Target: ferredoxin from Cyanophyceae

Target sequence: MSEVSRLQETVNNLALQKIQRHIFLCADQTKPKCCSHEAGVESWNYLKRRLSELKLDQPNSDPSCLVFRTKANCLRVCCSGPILLIYPEGVWYQKATPEVIERIIQEHLLNNCLVEEYLFLHRCLPNSELQTDQVP

Starting minibinder sequence: GSRERFAGLSLDRQIRALDLLERSSEPEDAYKFRAARRLYERFRRMPASRRRPNARSGRRLRIIEEEVEAAIEAA

Predicted complex (target, then binder):
Amino acid sequence: MSEVSRLQETVNNLALQKIQRHIFLCADQTKPKCCSHEAGVESWNYLKRRLSELKLDQPNSDPSCLVFRTKANCLRVCCSGPILLIYPEGVWYQKATPEVIERIIQEHLLNNCLVEEYLFLHRCLPNSELQTDQVP
Amino acid sequence: GSRERFAGLSLDRQIRALDLLERSSEPEDAYKFRAARRLYERFRRMPASRRRPNARSGRRLRIIEEEVEAAIEAA
């Protein structure tokens, strides 16, 4: 299988074009400055398990709820971790323990309500004006 | 007879059911029911005139309702 063919298969299998939200969680850090390494791993494992149990990370489910997740070594916020970031909203949560992650899943992901107690920044990134050669 | 489903309960009874599930669950599972209880308490505080029907939100509530229903049946 060619490398280009494998990339296209991966895009299709993960349904990357249908992702509604992308979560980044500071975990498995080389230097655990925002929280202990153990706390980060615990939160990551909880997030991964719960998204799977609710079928929110499964591209062959109804994609209107599809949530992608990425484990980040460092988000450069070196306090009050674990730090959890959600795009496209640009919402940053502190102290993202398993219990806080569960609130984020139910209130934010499922019901579009901010979990304001743990929110410390809400900044939607500006649009970019990228050029393309594609014909309209 | 069949028992009344969680989704068919009044909001106060839904909150009470979630509280009972939280109290009877292992700590890890209790997070799920506590979070749901907080969400439904948030709904109770909303004025009915400001609730907006939303197919996306309705579908996502069904996800919570199905998980709660499964937990009740397993108990």

All structures and all gains or losses in binding here are computed, not measured.

## Round 1: Glu67→Ala

What Glu67→Ala does to predicted binding is weaken it sharply. In the parent sequence, Glu67 on binder helix 3 forms a salt bridge with target Arg50. Alanine has no charge to offer, and the variant cannot be placed reliably on the target. The bridge probably outweighs any repulsion from nearby target Glu53.

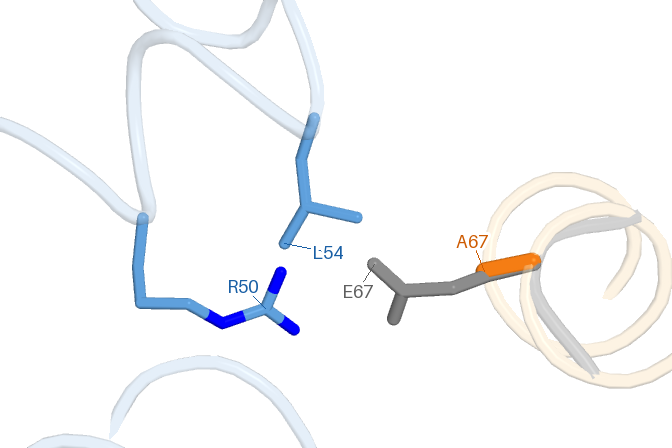
Glu67→Ala, with the old side chain in gray, the new one in orange, and target Arg50 and Leu54 in blue. Here and below, any dashes link polar atoms that lie close in one sampled model; the text goes by what most predictions agree on, which may be fewer bonds.

## Round 2: Leu39→Lys

According to the structural model, Leu39→Lys greatly decreases binding. Leu39, on binder helix 2, rests against target Glu107 and Asn111. Lysine could in principle pair with that glutamate, but no convincing complex forms, suggesting that this spot tolerates a nonpolar side chain better than a charged one.

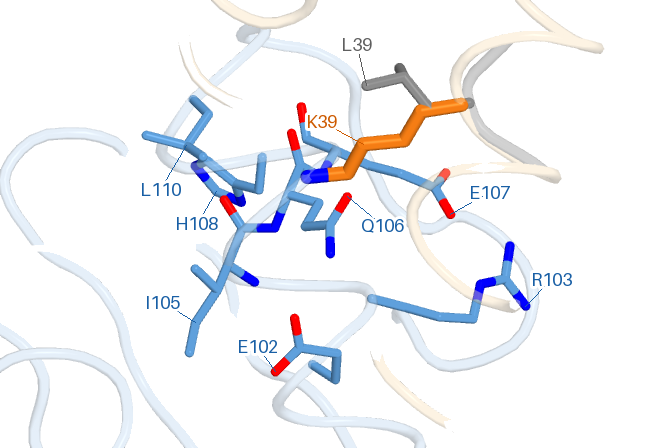
Leu39→Lys overlaid on the parent's pose, near target Gln106, Glu107 and Leu110.

## Round 3: Positions 32, 59 and 60

Once Lys32→Leu, Arg59→Tyr and Arg60→Ser are introduced, the modelled interaction weakens drastically. In the parent, Lys32 lies against target Arg50 and Glu102, Arg59 pairs with target Asp62, and Arg60 hydrogen-bonds to the target backbone at Ser64 and Leu109. Three positive charges go at once, so no single change can be blamed.

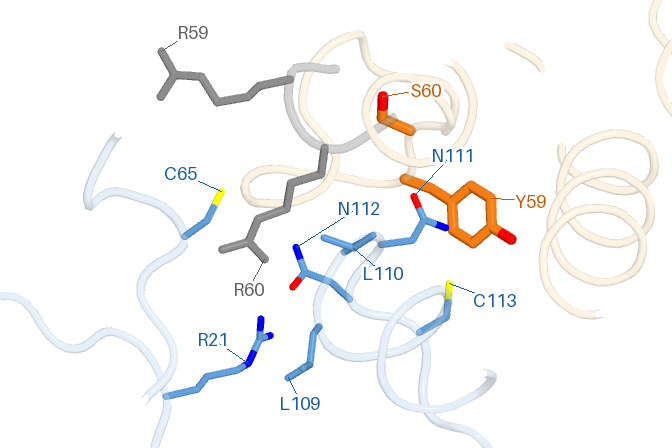
Arg60→Ser and Arg59→Tyr overlaid on the parent's pose, near target Cys65, Leu109 and Leu110.

## Round 4: Lys32→Glu

The predicted verdict on Lys32→Glu is a severely impaired binder. Reversing this helix 2 charge might ease repulsion from target Arg50, but it also puts an acid beside target Glu102. The variant finds no dependable fit, perhaps because the acidic neighbour matters more.

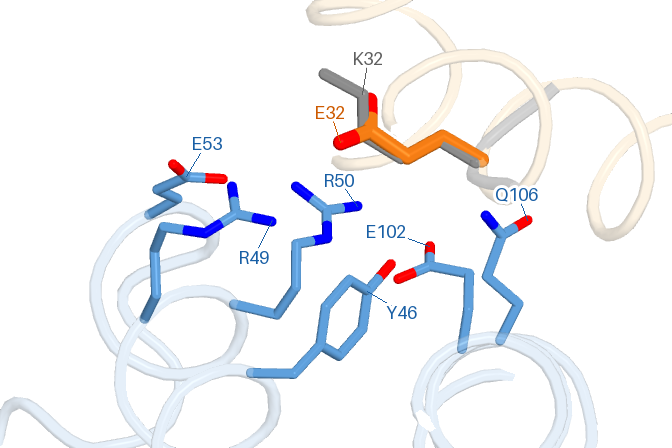
Lys32→Glu with target Arg50, Glu53 and Glu102.

## Round 5: Positions 31, 32 and 38

With Tyr31→Arg, Lys32→Leu and Arg38→Glu, binding is expected to be far looser than the parent's. Binder Tyr31 nestles among target Tyr46, Pro98, Glu99 and Glu102, while binder Arg38 lies along target Arg103. Losing the aromatic ring plausibly costs packing, but its effect cannot be separated from the other two.

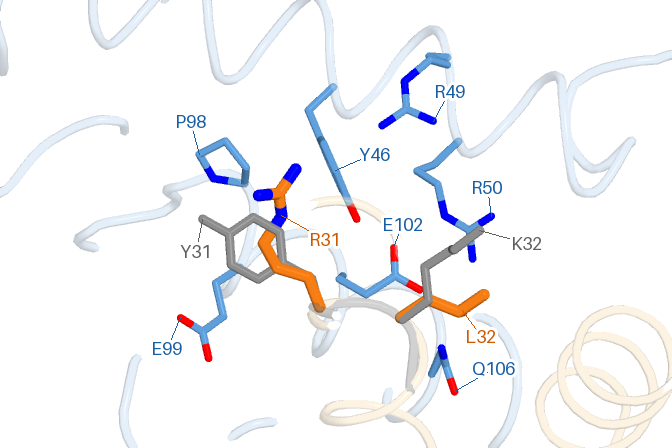
Tyr31→Arg and Lys32→Leu overlaid on the parent's pose, near target Tyr46, Arg50, Pro98 and Glu102.

## Round 6: Lys32→Trp

In the model, Lys32→Trp renders the binder much less sticky toward the target. A rigid, neutral ring replaces the flexible lysine beside target Arg50 and Glu102, and no trustworthy arrangement emerges. Together with round 4, this suggests a need for a slender, positive side chain.

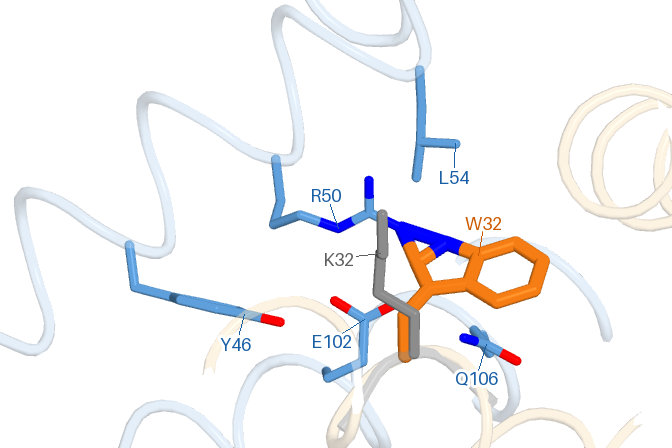
Lys32→Trp with target Arg50, Glu102 and Gln106.

## Round 7: Ile64→Trp

The computed effect of Ile64→Trp is to weaken binding. Ile64, on binder helix 3, touches target Gln106 and Leu110, whereas tryptophan keeps only Gln106. The lost hydrophobic contact may explain the drop. The starting design remains the parent sequence.

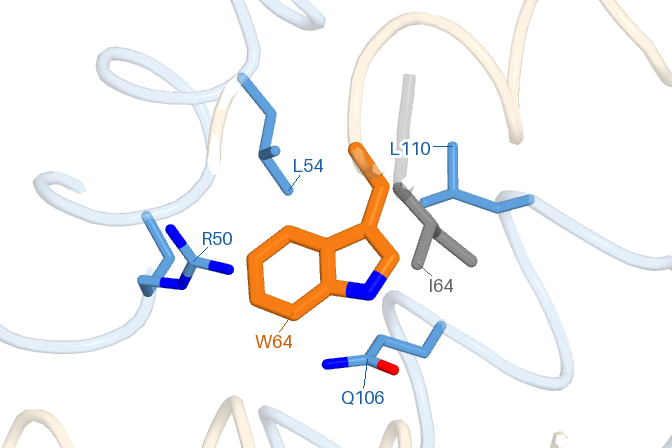
Ile64→Trp with target Gln106 and Leu110.

## Round 8: Leu39→Phe

According to the model, Leu39→Phe increases binding. Phenylalanine gives up leucine's contacts with target Glu107 and Asn111 and makes no lasting ones of its own, but the binder shifts. Its Asp29 takes over the salt bridge to target Arg49 from its Glu28, which now makes a backbone hydrogen bond there. Binder Arg59 gains packing against target Cys65, while binder Ala35 loses target Glu102 and Arg103. The benefit therefore seems indirect. Phe39 joins the parent sequence.

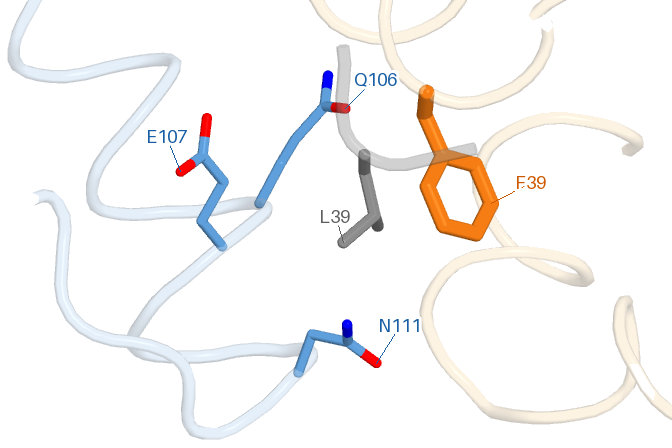
Leu39→Phe with target Gln106, Glu107 and Asn111.

## Round 9: Ser57→Thr

Once Ser57→Thr is introduced, the predicted interaction weakens. Ser57 sits in a binder loop with no consistent target contact, and threonine only grazes target Asn111. Meanwhile, binder Arg59 loses its packing against target Leu110, and binder Ile63 against target Leu54. The branched side chain may nudge helix 3 off these leucines.

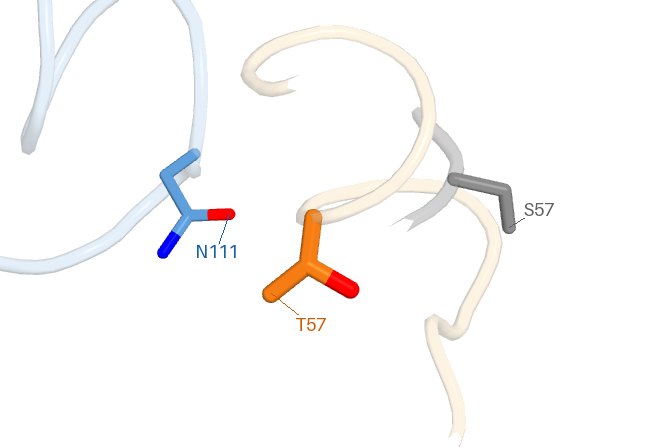
Ser57→Thr near target Asn111, with the parent overlaid on the new pose.

## Round 10: Positions 36, 59 and 64

For Ala36→His, Arg59→Trp and Ile64→Leu, the computed verdict is a badly impaired binder. The parent's Ala36 and Ile64 only brush target Gln106, while its Arg59 bonds with target Asp62 and Ser64. Tryptophan cannot keep the salt bridge and histidine may crowd the interface, but without a reliable complex both explanations are tentative.

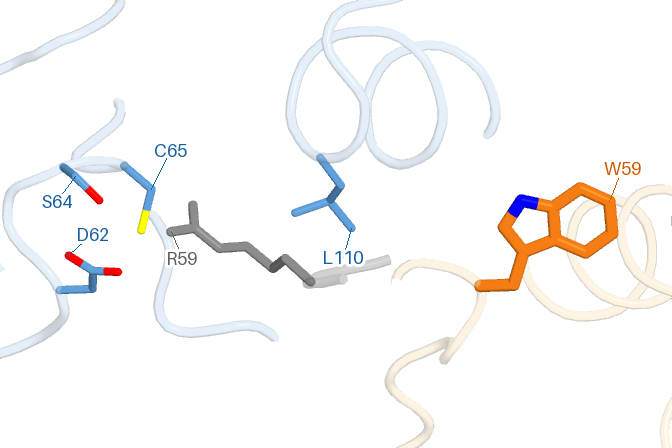
Arg59→Trp overlaid on the parent's pose, near target Asp62, Ser64, Cys65 and Leu110.

## Round 11: Positions 32, 39 and 60

Lys32→Leu, Phe39→Leu and Arg60→Gln together are predicted to make binding far looser. The set removes the positive charge beside target Glu102, undoes round 8, and alters the side chain now meeting target Gln106 and Asn111. The variant has no well-defined placement to show which matters most.

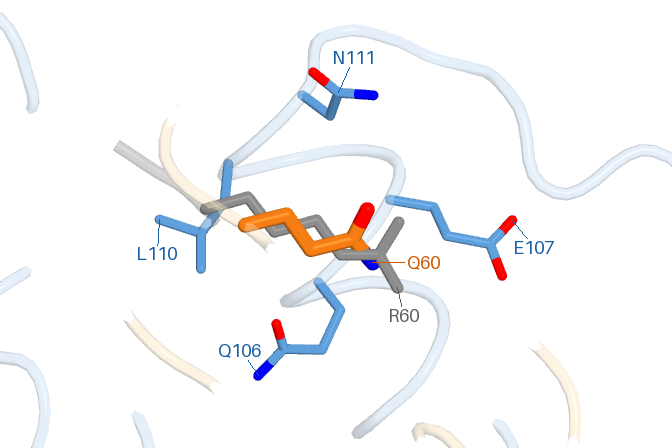
Arg60→Gln with target Gln106, Leu110 and Asn111.

## Round 12: Positions 32, 60 and 67

As modelled, Lys32→Glu, Arg60→Lys and Glu67→Met render the binder far less sticky. Lysine preserves the charge at binder position 60, but Glu32 repeats the reversal of round 4, and Met67 forfeits the salt bridge to target Arg50, as in round 1. Either could be enough.

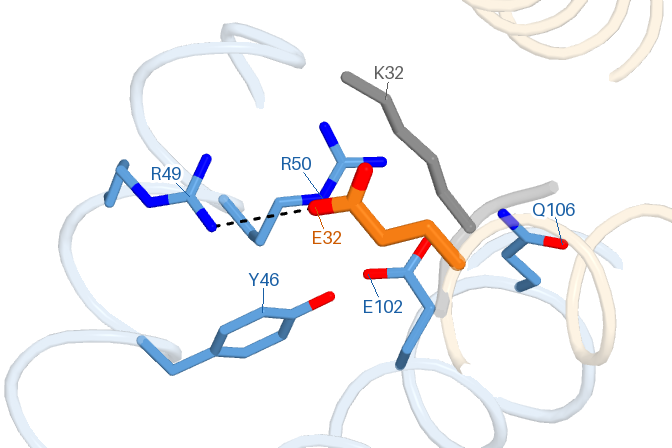
Lys32→Glu with target Arg49, Arg50 and Glu102.

## Round 13: Arg60→Gln

What Arg60→Gln alone does to predicted binding is strengthen it. Glutamine keeps arginine's contacts with target Gln106 and Asn111, and adds a hydrogen bond to Asn111 and packing against target Leu110. Its shorter, neutral amide can both donate and accept hydrogen bonds, which seems to suit the target's two amides.

Elsewhere, binder Arg38 gains a salt bridge to target Glu107 and binder Ala35 settles against target Gln106, though binder Arg59 loses its hydrogen bond to target Ser64. The loss in round 11 thus probably comes from the other changes. Gln60 is carried forward.

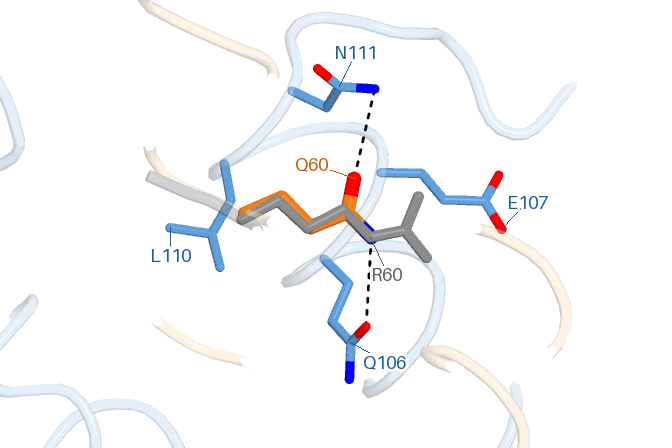
Arg60→Gln with target Gln106, Glu107, Leu110 and Asn111.

## Round 14: Positions 28, 32 and 63

According to the structural model, Glu28→Ser, Lys32→Arg and Ile63→Val together increase binding. Ser28 keeps the backbone hydrogen bond to target Arg49, and Val63 still meets target Leu54 and Leu110. Arg32 retains lysine's contacts and adds a salt bridge to target Glu53, despite lying near target Arg49 and Arg50. That bridge is a plausible contributor, but no variant isolates it. All three changes enter the parent sequence.

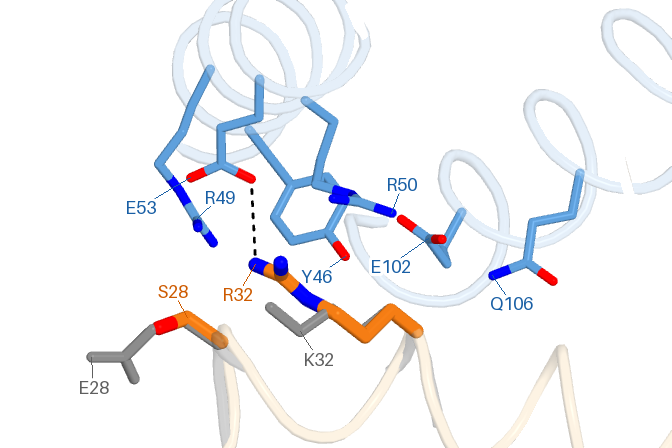
Lys32→Arg and Glu28→Ser with target Arg49, Arg50, Glu53 and Glu102.

## Round 15: Glu73→Arg

Once Glu73→Arg is introduced, the modelled interaction persists essentially unaltered. Near the end of binder helix 3, neither side chain stays in touch with the target. A backbone hydrogen bond between binder Ala36 and target Gln106 disappears at no evident cost. The parent keeps Glu73.

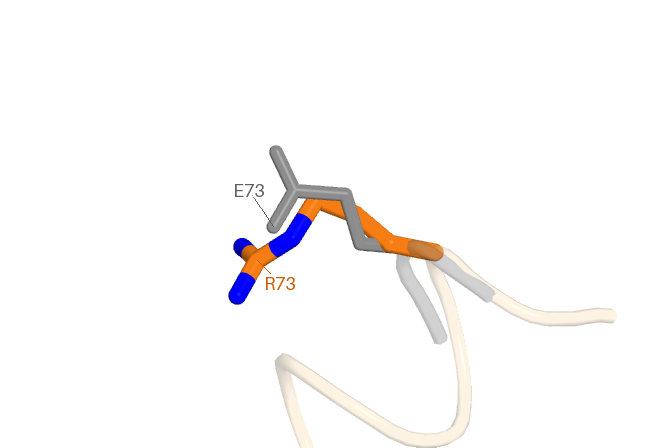
Glu73→Arg, with no target residue close enough to draw.

## Round 16: Positions 31, 32 and 38

For Tyr31→Lys, Arg32→Asp and Arg38→Glu, the predicted verdict is a greatly impaired binder. The ring lying against target Tyr46 and Pro98 is gone, and acids replace the arginines paired with target Glu53 and Glu107. Lost packing and charge repulsion may both explain why no credible complex appears. The changes are not kept.

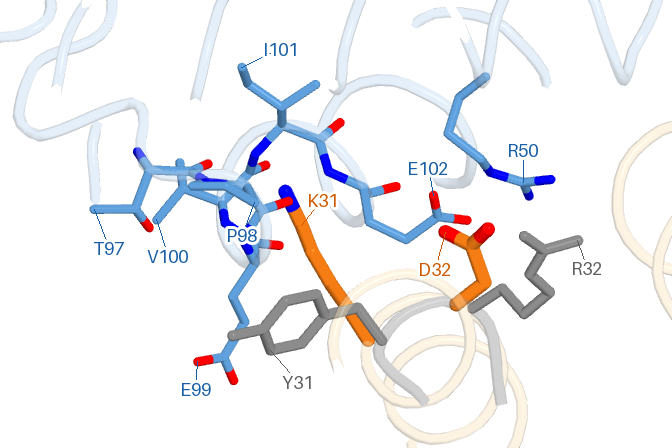
Arg32→Asp and Tyr31→Lys overlaid on the parent's pose, near target Arg50, Pro98, Glu99 and Glu102.

## What the predictions favor

The best design comes from round 14 and carries Glu28→Ser, Lys32→Arg, Leu39→Phe, Arg60→Gln and Ile63→Val. Its interface is modelled with confidence, and its predicted binding is far better than the starting design's.

Final sequence: GSRERFAGLSLDRQIRALDLLERSSEPSDAYRFRAARRFYERFRRMPASRRRPNARSGRQLRVIEEEVEAAIEAA

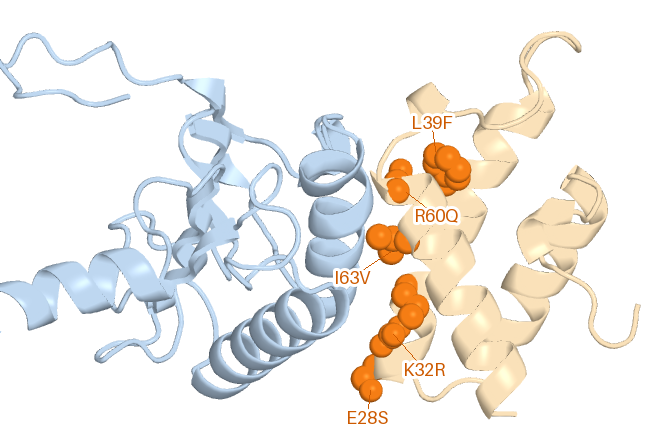
The final complex, with the target in pale blue, the binder in pale orange, and side chains that differ from the start as orange spheres.

On binder helix 2, the predictions favor an aromatic ring at 31 against target Tyr46 and Pro98, and a long, positive side chain at 32 near target Glu53 and Glu102. Binder Asp29, Arg34 and Arg38 complement the charges of target Arg49, Glu99 and Glu107, respectively. Phenylalanine is preferred at 39, apparently for its effect on the pose.

On binder helix 3, they favor arginine at 59 by target Ser64 and Cys65, and a neutral amide at 60 for target Gln106 and Asn111. An aliphatic side chain at 63 covers target Leu54 and Leu110, and an acid at 67 pairs with target Arg50.

They argue against glutamate or tryptophan at binder position 32, lysine at 39, threonine at 57, tryptophan at 64, and removing the acid at 67. A nearby like charge is, by itself, a poor reason to replace a residue that also makes favorable contacts.